# Fitting a nanobody to RecX

The nanobody in this run covers a mostly helical patch of regulatory protein RecX from Pseudomonadota. One helix presents glutamine, tryptophan and arginine side chains, and a neighboring helix adds a mix of hydrophobic and charged ones. Every structure and binding effect described here is computed, and none is measured.

RecX target: MNLLARREHSRWELLRKLRRRFSDDQLLATELQRLTNENLQSDERYAQSYAWQRSGRGYGPLRVRQEMRERGLSDSEIASAFDNVELDWFALATEAFHKKFGDPAPVDLKEKARRIRFMQYRGFSAEHYQHLVDD

Starting nanobody: QVQLQESGGGLVQAGGSLRLSCAASGRTSSIYAMGWFRQAPGTEREFVAAIMWSVSSTYYADSVKGRFTISIDKAKNTVYLQMNSLKPEDTAVYYCAAVLDDSDDLGFSYWGQGTQVTVSS

Numbering is sequential along each chain, with no antibody scheme applied. Substitutions are always in the binder, and RecX residues are marked "target". Each variant is built on and compared with the baseline, the best design so far.

## S57→D, D101→Y and S103→A

S57 in CDR2 hydrogen-bonds to target W52. In CDR3, D101 grazes target K99, and S103 makes a backbone hydrogen bond with target R57. What happens when all three change?

Result: The variant ranks far lower. It has no reliable pose, and no single substitution can be blamed.

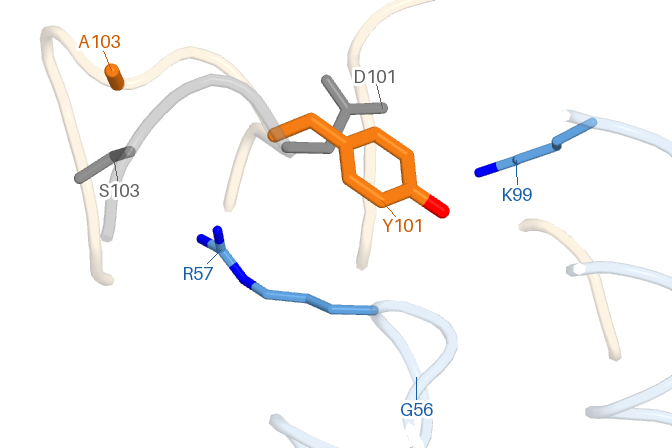
D101→Y and S103→A overlaid on the earlier pose near target G56, R57 and K99, with old side chains gray, new ones orange and target residues blue. Dashes in these pictures mark polar contacts in a single prediction; the text counts only contacts that most of the models share.

## V55→N, T58→V and S103→G

V55 in CDR2 rests against target A91 and L92, T58 brushes target W52, and S103 bonds to target R57. How does this combination fare?

Result: A much weaker binder is expected, with no dependable placement. Polar asparagine may suit the hydrophobic spot poorly, though its effect is not isolated.

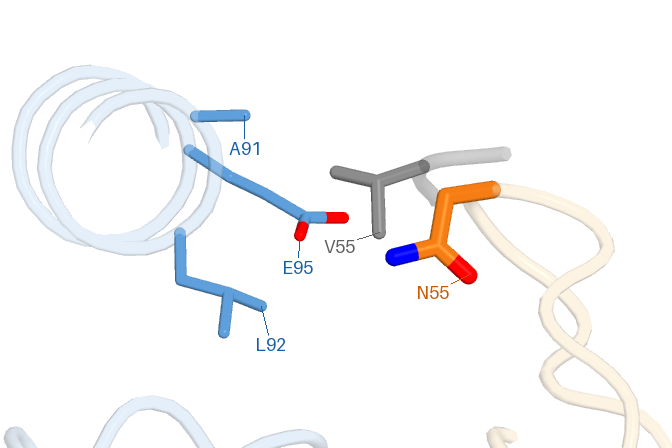
V55→N beside target A91, L92 and E95.

## A50→G, V99→D and G107→A

A50 in CDR2 lies against target W52. In CDR3, V99 and G107 only skim target R57 and Q53, respectively. Do these substitutions help or hurt?

Result: They are predicted to strengthen binding greatly, and all three enter the baseline. D99 forms a salt bridge with target R57, while G50 and A107 make only light contacts. The charge pair is the likeliest contributor, but it is not tested alone.

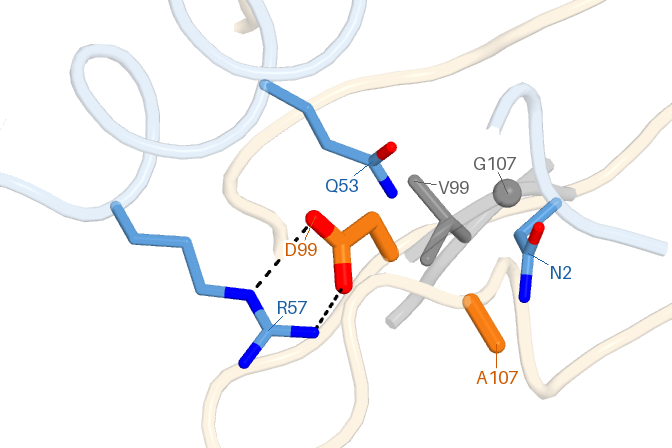
G107→A and V99→D with target N2, Q53 and R57.

## M52→H

M52 in CDR2 nestles against target W52 and G56. What does histidine do here?

Result: The modelled interaction gets stronger, and H52 is kept. It retains both contacts and hydrogen-bonds to target W52, including its backbone. The pose shifts, bringing binder F108 against that tryptophan. Histidine probably helps by combining packing with polar bonds that methionine does not supply.

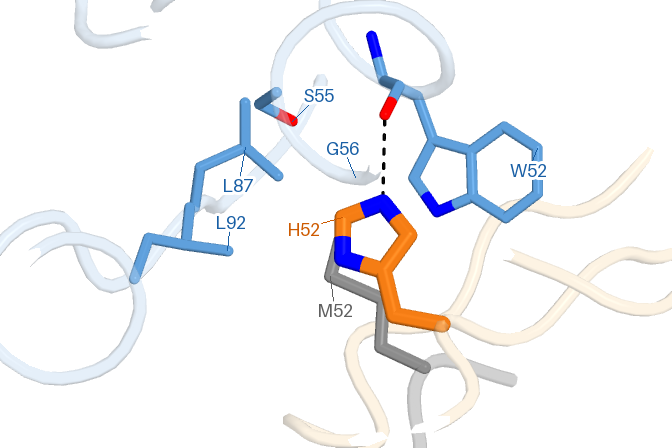
M52→H among target W52, S55, G56, L87 and L92.

## Y32→A, H52→M and D99→I

Y32 in CDR1 leans on target G56 and R57. H52 bonds to target W52, and D99 engages target Q53 and R57. How do three nonpolar replacements compare?

Result: The set is computed to be highly unfavorable, and no trustworthy pose emerges. Losing the polar bonds of H52 and D99 together is a plausible cause.

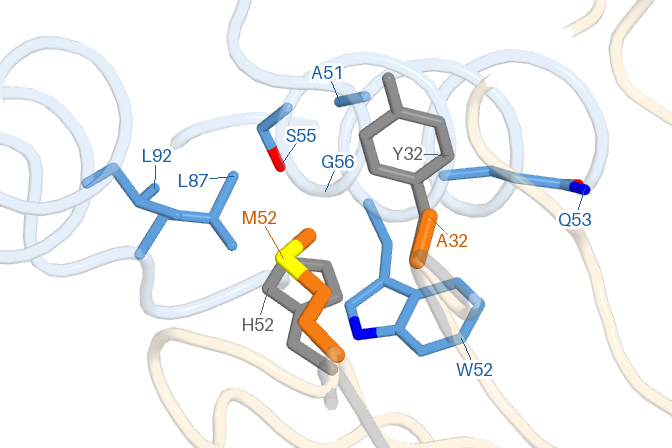
H52→M and Y32→A overlaid on the earlier pose near target W52, Q53 and G56.

## V55→R

V55 sits against target A91, L92 and E95. With a glutamate nearby, what does arginine bring?

Result: This substitution is predicted to weaken binding sharply. R55 finds no lasting contact, the pose shifts, and binder Y59 leaves target V85. The site appears to prefer compact hydrophobic packing to a long, charged side chain.

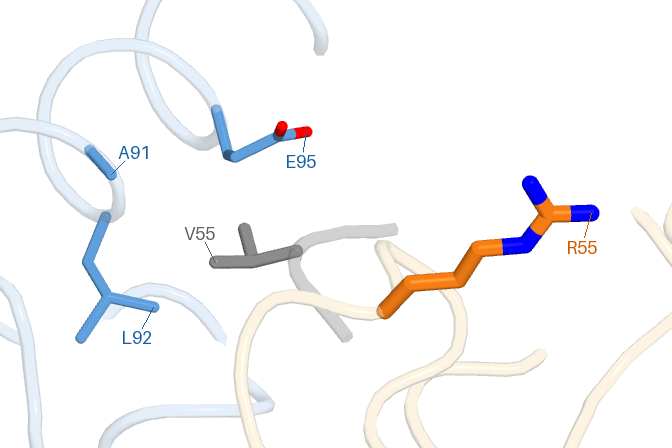
V55→R near target A91, L92 and E95.

## A33→F, G50→Y and V55→I

A33 in CDR1 contacts target W52, G50 grazes it, and V55 meets target A91, L92 and E95. What follows from enlarging all three?

Result: The variant ranks far lower. Both new rings reach target W52, but the pose moves, H52 loses its hydrogen bonds to that residue, and I55 keeps only target L92. The extra bulk probably displaces a better arrangement.

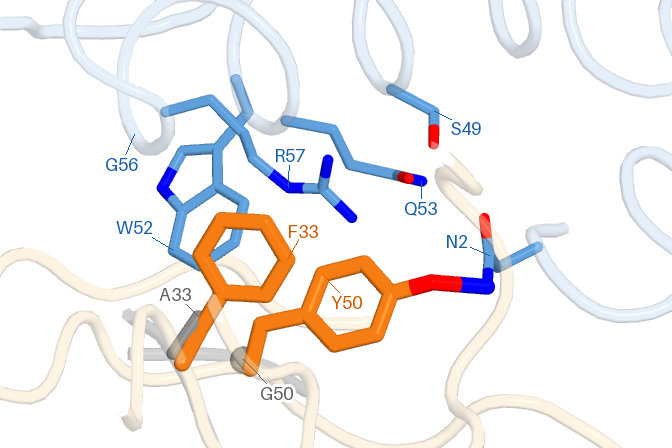
A33→F and G50→Y around target W52, Q53, G56 and R57.

## Y32→E, H52→Y and L106→E

Y32 contacts target G56 and R57, and H52 bonds to target W52. L106 in CDR3 lies across target Y50, Q53, R54 and R57. How do two acids and a larger ring perform?

Result: The modelled interaction gets much weaker, without a credible pose. Tyrosine may crowd the histidine site, and glutamate may suit leucine's packing role poorly.

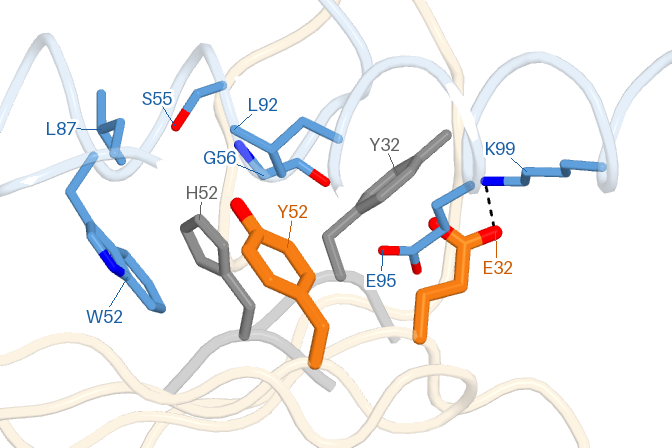
H52→Y and Y32→E near target W52, G56, E95 and K99.

## Y32→N

Y32 presses against target G56 and R57. What changes with a small amide in its place?

Result: The variant ranks about level, so the baseline stays. N32 preserves both contacts and adds a hydrogen bond to target K99, suggesting that the aromatic ring is dispensable.

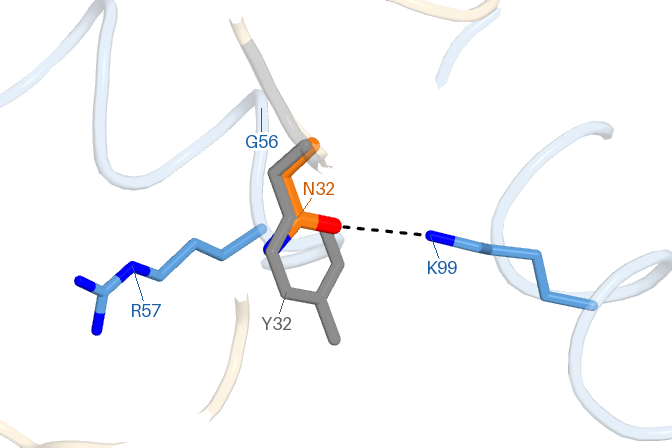
Y32→N with target G56, R57 and K99.

## Y32→A and D101→E

Y32 touches target G56 and R57, whereas D101 has no persistent contact. What comes of shortening one and lengthening the other?

Result: The variant is expected to be a stronger binder and becomes the baseline. A32 still touches target R57, and E101 forms a salt bridge with target K99. H52 also gains a hydrogen bond to the target G56 backbone. Glutamate's extra reach may explain the gain, though alanine could contribute.

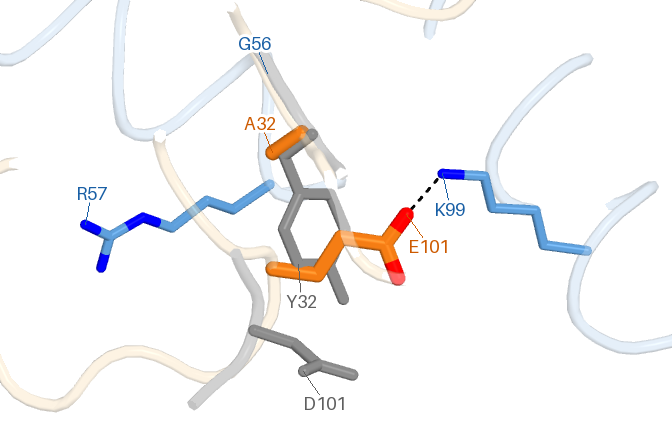
Y32→A and D101→E beside target G56, R57 and K99.

## A32→D, I51→V and S103→V

A32 contacts target R57, S103 bonds to it through the backbone, and I51 in CDR2 brushes target W52. Where does this trio land?

Result: It ranks lower. D32 pairs with target K99, but E101 loses its own bridge to that lysine, and V103 has no stable contact. The two acids may be competing for one partner.

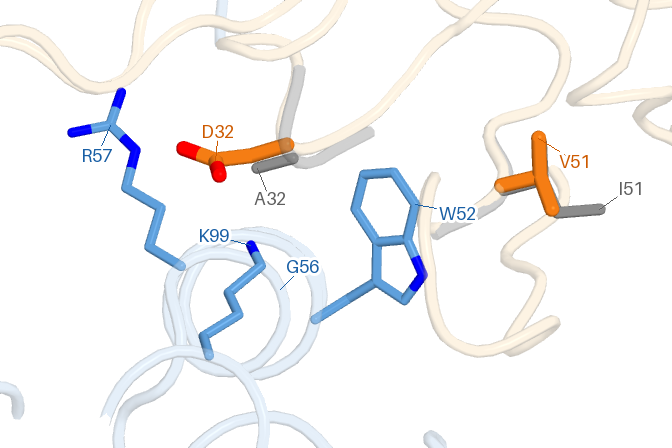
A32→D and I51→V with target W52, G56, R57 and K99.

## T58→I, L100→F and L106→D

T58 skims target W52, and L100 in CDR3 makes a backbone hydrogen bond with target R57. L106 lies against target R7, Y50, Q53 and R54. How does the interface respond?

Result: The change is computed to be unfavorable. D106 gains a salt bridge with target R71 but gives up leucine's packing, and F100 loses the backbone bond. The new charge pair apparently does not cover those losses.

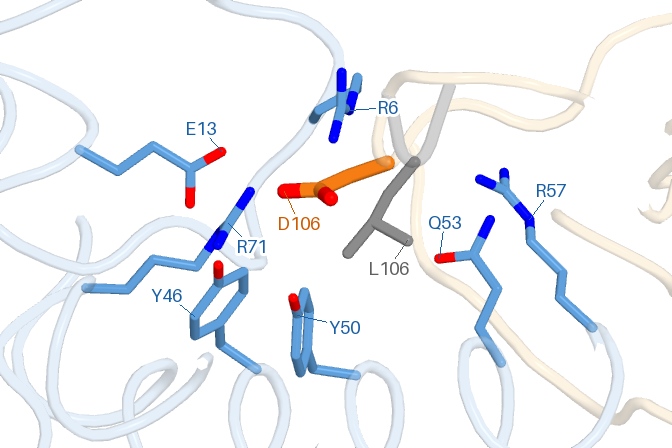
L106→D among target Y50, Q53, R57 and R71.

## H52→M and D99→V

H52 hydrogen-bonds to target W52 and G56, while D99 bonds to target Q53 and pairs with target R57. What if both revert to their starting residues?

Result: Reverting is predicted to weaken binding greatly, and the pose becomes uncertain. This fits a role for their polar bonds, without separating the two.

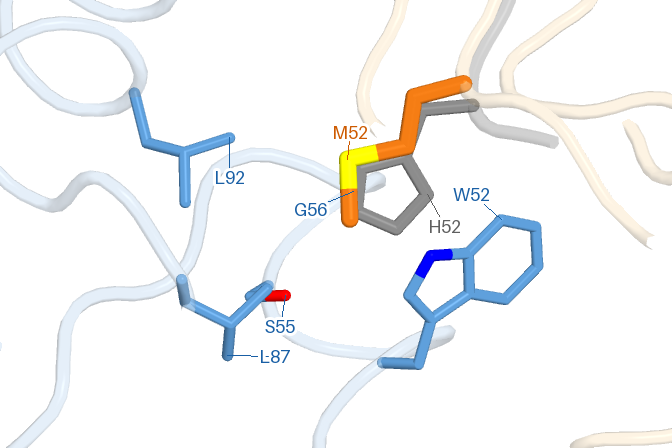
H52→M near target W52, S55 and G56.

## H52→L

Besides its hydrogen bonds, H52 fits against target W52, S55 and G56. How does leucine compare?

Result: A far weaker binder is expected, with no convincing pose. This substitution isolates the position and suggests that hydrophobic bulk cannot replace histidine's shape and hydrogen bonding.

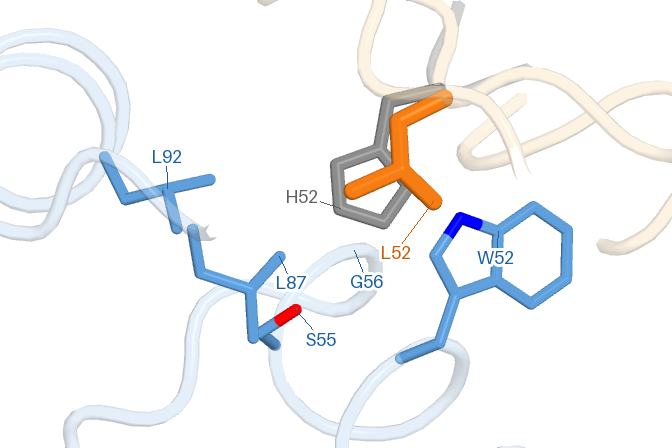
H52→L near target W52, S55 and G56.

## D99→W, L106→Q and F108→D

In CDR3, D99 engages target Q53 and R57, L106 covers target Y50 and its neighbors, and F108 meets target W52. What does redistributing charge and bulk do?

Result: The modelled interaction gets far weaker. The pose shifts toward the target's N-terminus, with W99 against target L3 and W52, while Q106 and D108 make only glancing contacts. Losing the salt bridge and two hydrophobic side chains probably unseats the loop.

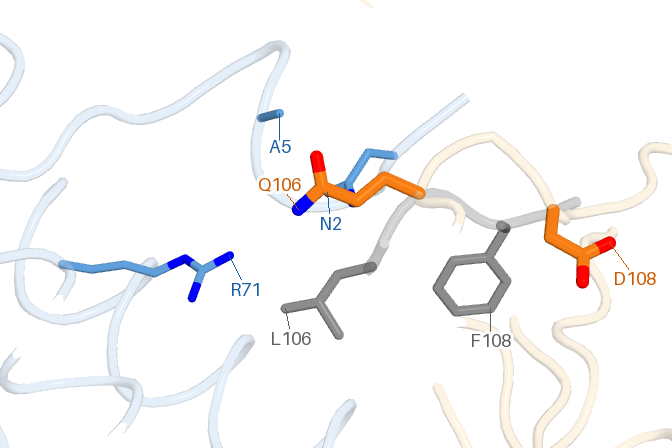
L106→Q and F108→D near target N2, A5 and R71, with the old binder overlaid on the new pose.

## S29→D, S57→T and Y59→F

S29 in CDR1 has no lasting target contact. In CDR2, S57 makes a backbone hydrogen bond with target W52, and Y59 rests on target Q48, S49, W52 and V85. What is the combined effect?

Result: The variant ranks higher, and all three substitutions carry forward. T57 and F59 keep the same partners, D29 stays off the interface, and L106 loses target R7 and R54. These contacts do not explain the gain.

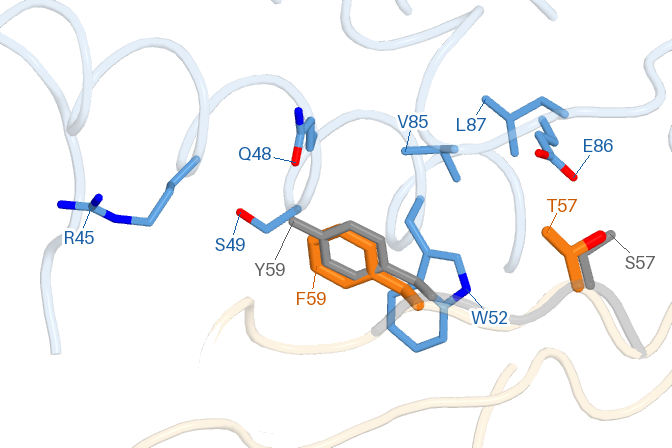
Y59→F and S57→T around target Q48, S49, W52 and V85.

## A32→R and T57→W

A32 touches target R57, and T57 holds its backbone bond with target W52. How do two large side chains fare?

Result: The pair is computed to be strongly unfavorable, with no reliable pose. Arginine may be repelled by target R57 and K99, or tryptophan may crowd CDR2.

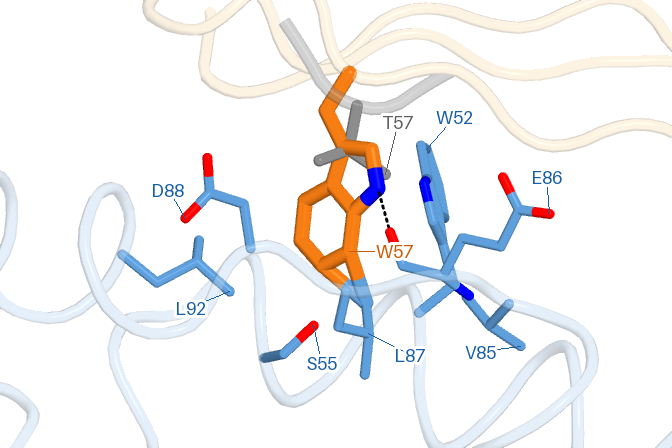
T57→W near target W52, S55, V85 and L87.

## The best design

The best design carries S29→D, Y32→A, A50→G, M52→H, S57→T, Y59→F, V99→D, D101→E and G107→A. It is expected to be a much stronger binder than the starting nanobody, and its interface is predicted with confidence.

Final nanobody: QVQLQESGGGLVQAGGSLRLSCAASGRTDSIAAMGWFRQAPGTEREFVAGIHWSVSTTFYADSVKGRFTISIDKAKNTVYLQMNSLKPEDTAVYYCAADLEDSDDLAFSYWGQGTQVTVSS

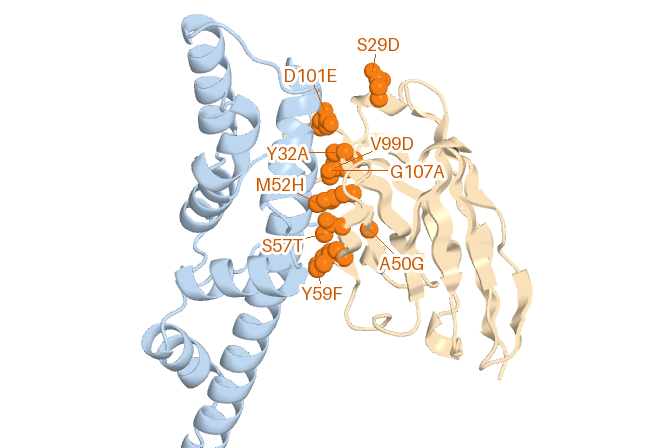
The final complex, with the target pale blue, the binder pale orange and side chains that differ from the start as orange spheres.

## What RecX wants from a binder

The predictions favor an interface built around target W52 and R57. Histidine at binder position 52, the clearest individual preference, supplies packing and hydrogen bonds at target W52 and G56. Binder A33, F59 and F108 also surround the tryptophan. Compact, hydrophobic V55 suits target A91 and L92, and L106 covers target Y50 and Q53.

Acids appear most useful at binder position 99, facing target R57, and at 101, where glutamate reaches target K99, although neither is tested alone. Backbone hydrogen bonds from CDR3 further hold target R57.

The predictions argue against replacing H52 or putting arginine at binder position 55. More tentatively, because these changes come in groups, they disfavor bulk at binder positions 33, 50 and 57, charged residues at 32, losing the acid at 99, and polar replacements for L106 and F108.